Reshaping a minibinder for immunity protein 8

The starting design is a three-helix minibinder of 76 residues, set against immunity protein 8 of a polymorphic toxin system from an unclassified Frondihabitans.

Target: MTSQWTVQRFFDEIVPSAVLPAIATLLTPSERASVRIRIVDWEGADVSGETPIGENELMLEVTVLGEACGQYLFAPESVEEFERRFYNGLQDFISESTFGWGQLRGPVLPLSLDES

Starting binder: SVREKVEREIQKFLSRQARAETLKEKFQNAFVLSLALVKLLPEATPEEAAEIKKKIEMLREKRKELMKMVEEEAAQ

Predicted starting complex, target first:
């Protein structure tokens, strides 16, 4: 259940399965090399790995070439729902960024989008 | 300038809100704007910081409303 997730467990299990594949699909190799991934609270501060998701207002922050993309960590929320929101949010972020301005990137990933 | 950066963040927010298809997306966009504004506070003069904090507070109230709606939708 998502209410049992900690920040550390999210990094260990969801980031590799949902976040990194979207990054690999939507970003060029040089953009991917710049990526930094954090979980932050509503004040933008790092949180401990023991912090429960769902009892705190937390956001996954993905920085690409110095620009930040954010995805709120809802609880409950299935991994599949999160994956879709992240993929769509990353596409939007890229089109608004200085490095990807106006681009709509992606082929559709079968696991990420229903429209394939 | 700080004011130009604030305006750019607000425009990104407005564009995202116009495209948002779900309440979760609307909430997330408000949260993202709030954090972007918090990160601008160190660059702000005291007058600019007061304006920014006012916007952050408005967004906090908006986020509370949106989260209530998200929870109500999930309960149905």
């Amino acid at each position: 259940m998502t209410s049992q997730w900690t920040v550390q467990r999210f990094f260990d299990e969801i980031v590799p399965s949902a976040v990194l594949p979207a990054i690999a699909t939507l970003l060029t190799p040089s953009e991917r090399a710049s990526v930094r991934i954090r979980i932050v609270d509503w004040e933008g501060a790092d949180v401990s790995g023991e912090t429960p998701i769902g009892e705190n207002e937390l956001m996954l922050e993905v920085t690409v070439l110095g620009e930040a993309c954010g995805q709120y960590l809802f609880a409950p929320e299935s991994v599949e729902e999160f994956e879709r929101r992240f993929y769509n949010g990353l596409q939007d972020f890229i089109s608004e960024s200085t490095f990807g301005w106006g681009q709509l990137r992606g082929p559709v990933l079968p696991l990420s989008l229903d429209e394939s | 300038s700080v004011r130009e950066k604030v305006e750019r963040e607000i425009q990104k927010f407005l564009s995202r809100q116009a495209r948002a298809e779900t309440l979760k997306e609307k909430f997330q966009n408000a949260f993202v704007l709030s954090l972007a504004l918090v990160k601008l506070l160190p660059e702000a003069t005291p007058e600019e910081a007061a304006e920014i904090k006012k916007k952050i507070e408005m967004l906090r109230e908006k986020r509370k409303e949106l989260m209530k709606m998200v929870e109500e939708e999930a309960a149905q």

The binder's second helix lies across the target's strands and loops, bringing Phe27, Phe31 and Leu35 against a patch formed by the target's Trp42, Met59, Tyr72 and Phe74. From the first helix and the following loop, Arg16 and Arg19 reach the target's acidic Asp92 and Glu96. The third helix adds Arg63 and Met67.

All structures and binding changes here are computed predictions, unconfirmed by measurement. Each mutant is made from, and compared with, the best design so far, called the template. Substitutions are always in the binder.

1. True or false: the Arg16→Ile, Phe31→Ile mutant would outperform the template? False, it is predicted to bind far worse. In the template, Arg16 forms a salt bridge with the target's Glu96, while Phe31 rests against the target's Trp42, Glu57, Met59 and Tyr72. Isoleucine offers neither a charge nor a broad ring. The mutant cannot be placed reliably, so its contacts are unknown, and either substitution could be responsible.

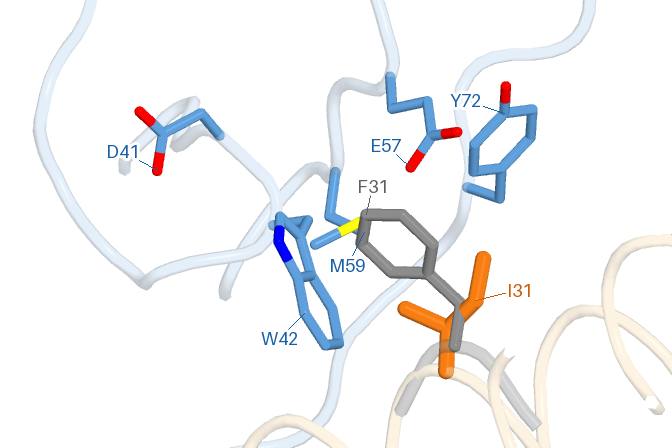
Phe31→Ile near the target's Trp42, Glu57, Met59 and Tyr72, with the old side chain in gray, the new one in orange and target residues in blue. The close-ups each come from a single predicted structure, whose polar contacts are dashed; the discussion ignores those that don't recur across predictions.

2. If Leu35→Arg were made, would binding suffer? No, it is predicted to improve. Leucine touches the target's Trp42, Glu43 and Met59. Arginine keeps Trp42 and Met59 and adds a hydrogen bond to the Trp42 backbone. Its long stem and polar tip probably suit a spot where a greasy surface meets an acidic loop. This mutant becomes the template.

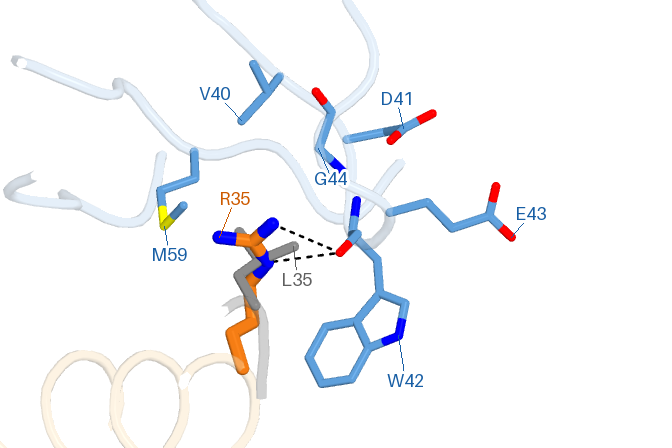
Leu35→Arg beside the target's Trp42, Glu43 and Met59.

3. Does the Arg16→His, Lys24→Val mutant bind less or more avidly than the template? Far less avidly, the prediction says. Histidine trades the salt bridge with the target's Glu96 for a hydrogen bond. On the second helix, valine still touches the target's Phe74 but loses lysine's salt bridge to Glu81 and hydrogen bond to the Pro76 backbone. Removing positive charge beside acidic residues plausibly hurts, though the two effects cannot be separated.

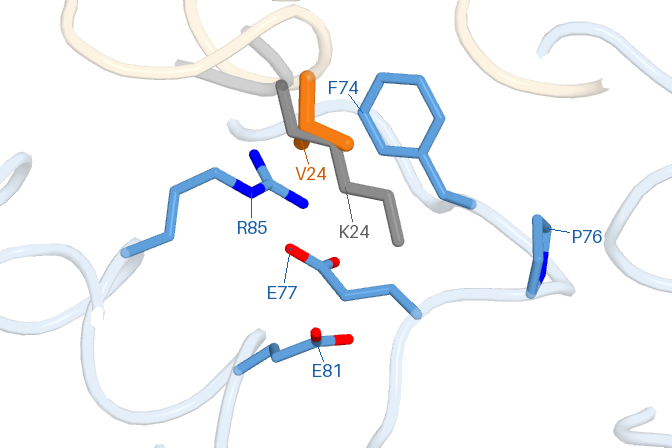
Lys24→Val with the target's Phe74, Pro76, Glu77, Glu81 and Arg85.

4. Does Gln28→Asn loosen the binder's hold? No, the modelled hold becomes firmer. Glutamine hydrogen-bonds to the target's Gln71, Arg85 and Tyr72 backbone. Asparagine, one carbon shorter, gives up the first two bonds, keeps the last and gains one to the Gly70 backbone. The shorter amide seems better matched to the backbone of this strand, and Asn28 joins the template.

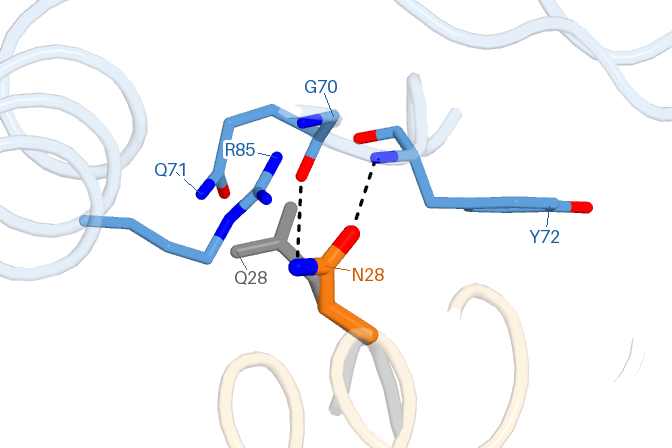
Gln28→Asn alongside the target's Gly70, Gln71, Tyr72 and Arg85.

5. True or false: Glu21→Met with Ile52→Leu would beat the template? True, the pair is predicted to bind better. In the binder's loop, Glu21 grazes the target's Asn88, whereas methionine brushes Leu111. Position 52, in the third helix, has no lasting target contact with either side chain. These faint contacts do not explain the gain, and neither substitution can be credited alone. Both are carried forward.

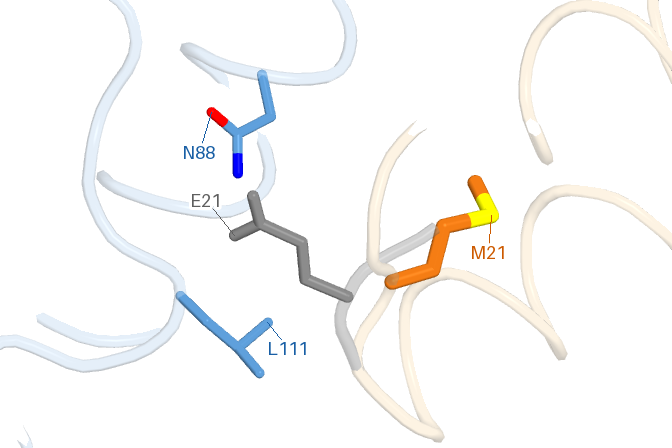
Glu21→Met near the target's Asn88 and Leu111.

6. Would binding suffer with Arg35→Gln? Yes, it is expected to weaken. In this template, arginine hydrogen-bonds to the backbones of the target's Asp41 and Trp42 and lies against Trp42 and Met59. Glutamine retains the Trp42 bond and the Met59 contact but loses the rest. A shorter, neutral side chain apparently does only part of the job.

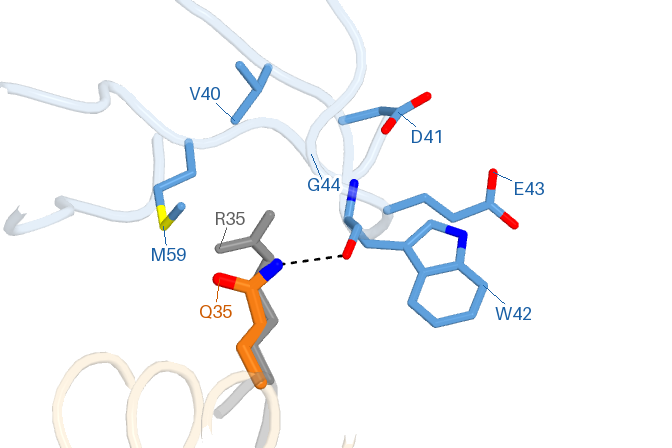
Arg35→Gln beside the target's Asp41, Trp42 and Met59.

7. Is the Phe31→Leu, Met67→Ile mutant a less or more avid binder? Far less avid, as modelled. Leu31 still meets the target's Met59 and Tyr72 but no longer Trp42 or Glu57. Ile67 keeps the target's Phe74 and loses Tyr72. Both replacements are hydrophobic, which suggests that this patch also demands reach and shape, although their separate costs are unknown.

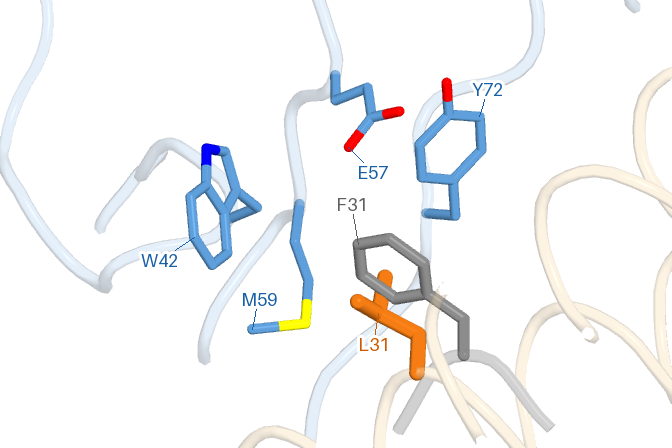
Phe31→Leu against the target's Trp42, Glu57, Met59 and Tyr72.

8. Does Phe27→Ala reduce the binder's grip? Yes, the predicted grip is weaker. Phenylalanine nestles against the target's aromatic Tyr72 and Phe74, while alanine touches only Phe74. A methyl group probably leaves too much of this surface uncovered.

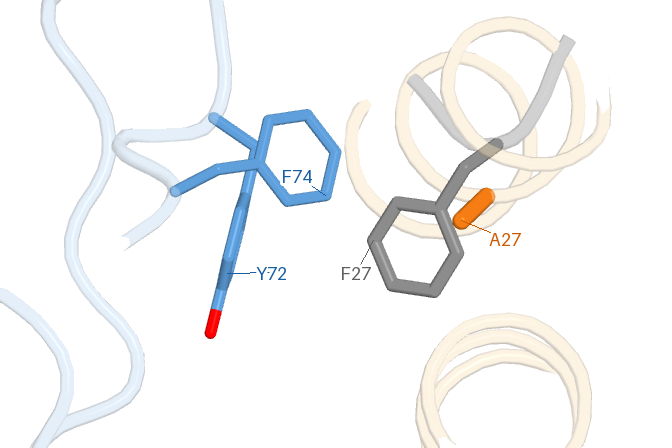
Phe27→Ala next to the target's Tyr72 and Phe74.

9. True or false: Asn28→Thr with Arg35→Asp would outdo the template? False, predicted binding is far worse. Threonine touches the target's Gln71 and Tyr72 but lacks asparagine's bonds to the strand backbone. Aspartate loses arginine's bonds to the Asp41 and Trp42 backbones and puts a negative charge near the target's Glu61. Lost hydrogen bonds and repulsion may both contribute.

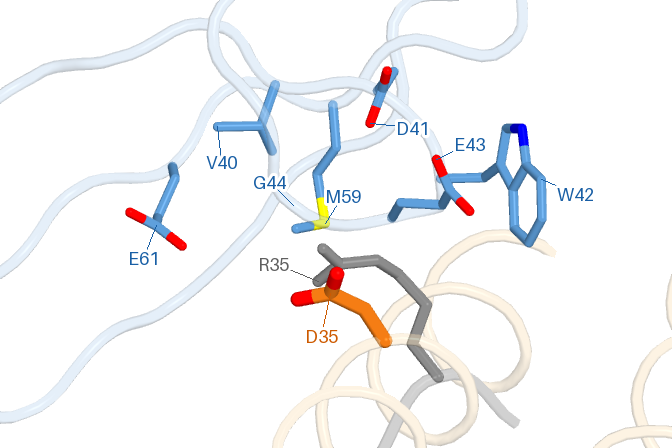
Arg35→Asp among the target's Asp41, Trp42, Met59 and Glu61.

10. If Lys12→Leu were made, would binding suffer? Yes, it is predicted to decline. Both side chains lie against the target's Glu96 from the first helix, so the direct contact does not explain the result. Lysine's charge may suit this acidic area better, and nearby the binder's Arg16 and Arg19 lose touch with the target's Asp92 and Asn88, respectively.

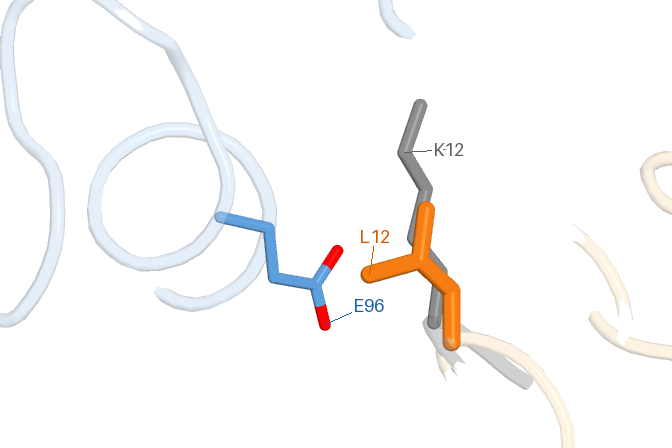
Lys12→Leu beside the target's Glu96.

11. Does Val32→Tyr make binding less or more avid? Far less avid, by computation. Valine only skims the target's Met59 and Gly70. Tyrosine presses against both, reaches Cys69 and hydrogen-bonds to the Ala68 backbone. The added contacts do not account for the drop, but a bulky ring here may disturb how the second helix sits.

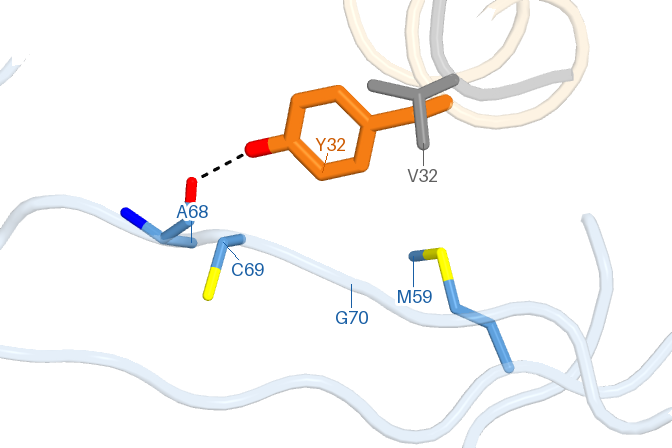
Val32→Tyr with the target's Met59, Ala68, Cys69 and Gly70.

12. Does Glu25→Asp with Phe27→Val weaken the hold? Yes, the modelled hold is much weaker. Glu25 lies along the target's Arg85 and hydrogen-bonds to Asn88, whereas the shorter aspartate just grazes Arg85. Val27, like alanine earlier, keeps the target's Phe74 and loses Tyr72. Both positions seem to need reach, but the loss cannot be divided between them.

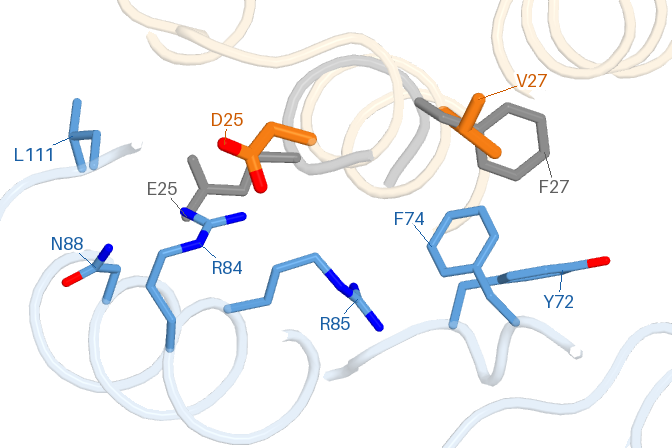
Glu25→Asp and Phe27→Val facing the target's Tyr72, Phe74, Arg85 and Asn88.

13. True or false: Arg63→Trp would outperform the template? False, it is expected to underperform. Arginine forms a salt bridge with the target's Glu57. Tryptophan settles against Glu57 and Trp42, but that added surface apparently does not make up for the missing charge pair.

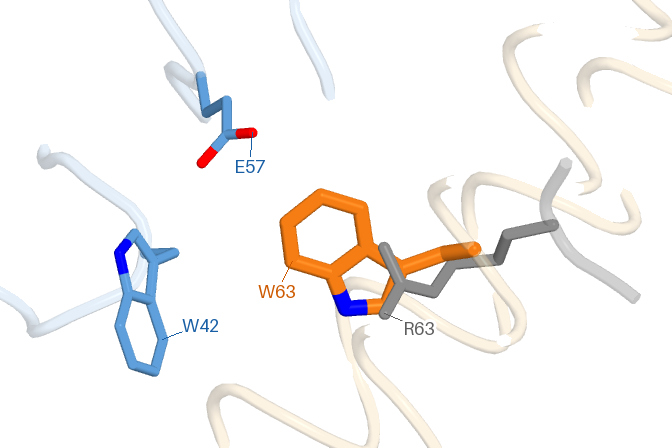
Arg63→Trp near the target's Trp42 and Glu57.

14. Would binding suffer if Asn28→Gln restored the starting residue? Yes, predicted binding falls. Glutamine regains its hydrogen bonds to the target's Gln71 and Arg85 and loses the one to the Gly70 backbone. This mirrors the fourth mutant and supports the idea that the fit to the strand matters more than those side-chain bonds.

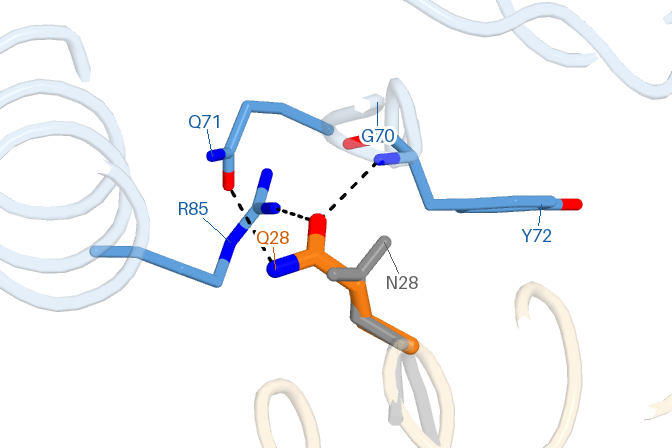
Asn28→Gln alongside the target's Gly70, Gln71, Tyr72 and Arg85.

15. Does the Glu25→Phe mutant bind less or more avidly? Less avidly, according to the prediction. The ring touches the target's Arg85, Asn88 and Leu111 but cannot make glutamate's hydrogen bond to Asn88. Aspartate also lacks that bond, so this site probably favors a side chain that is both long and polar.

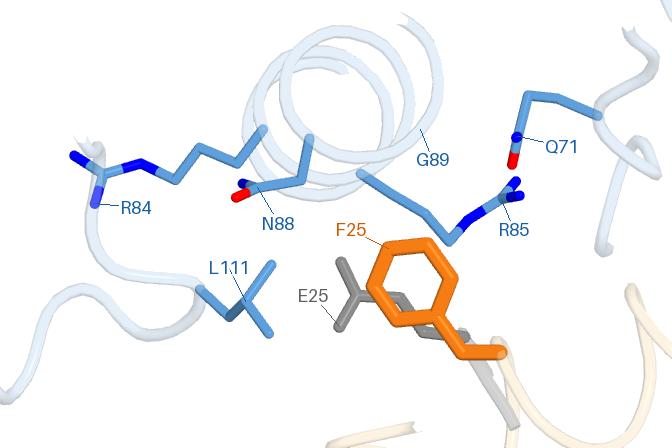
Glu25→Phe with the target's Arg85, Asn88 and Leu111.

16. Does Arg63→Ile reduce the binder's hold? Yes, the computed hold is reduced. The salt bridge to the target's Glu57 disappears, and isoleucine finds no stable target contact in its place. Together with the tryptophan result, this points to the charge pair as what this position contributes.

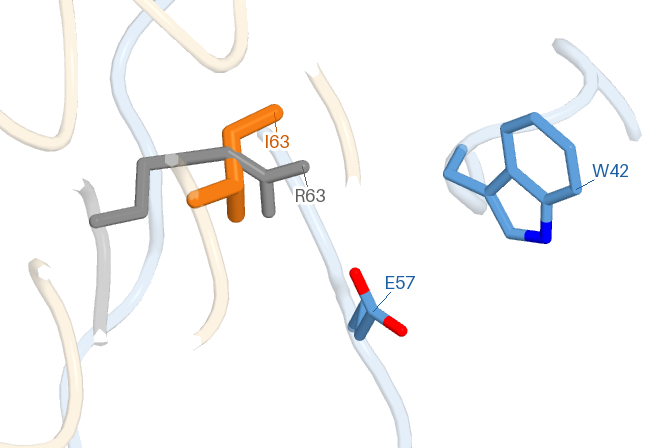
Arg63→Ile near the target's Trp42 and Glu57.

The best design overall is the fifth mutant, carrying Glu21→Met, Gln28→Asn, Leu35→Arg and Ile52→Leu. It is predicted to bind far better than the start, with a confidently modelled interface.

Final binder: SVREKVEREIQKFLSRQARAMTLKEKFNNAFVLSRALVKLLPEATPEEAAELKKKIEMLREKRKELMKMVEEEAAQ

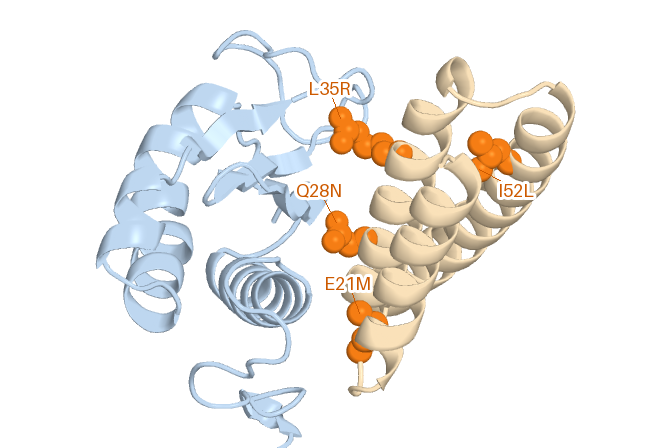
The whole final complex, with the target in pale blue, the binder in pale orange and the side chains that differ from the start as orange spheres.

The predictions favor an interface centered on the binder's second helix. Phe27 and Phe31, helped by Met67 from the third helix, cover the target's Trp42, Met59, Tyr72 and Phe74, though the evidence for Phe31 and Met67 comes only from paired substitutions. Beside this core, the preferred residues bond to the target's backbone: a short amide at binder position 28 for Gly70 and Tyr72, and arginine at 35 for Asp41 and Trp42.

Around the rim, the predictions favor keeping the binder's Lys12 near the target's Glu96, Arg63 paired with Glu57, and Glu25 within reach of Asn88. With the same caveat about paired substitutions, they also favor positive charges at binder positions 16 and 24 and no acid at 35. They weigh against shrinking the core aromatics, putting a bulky ring at 32, or trading the rim's charged side chains for hydrophobic ones, even when the replacement touches more of the target.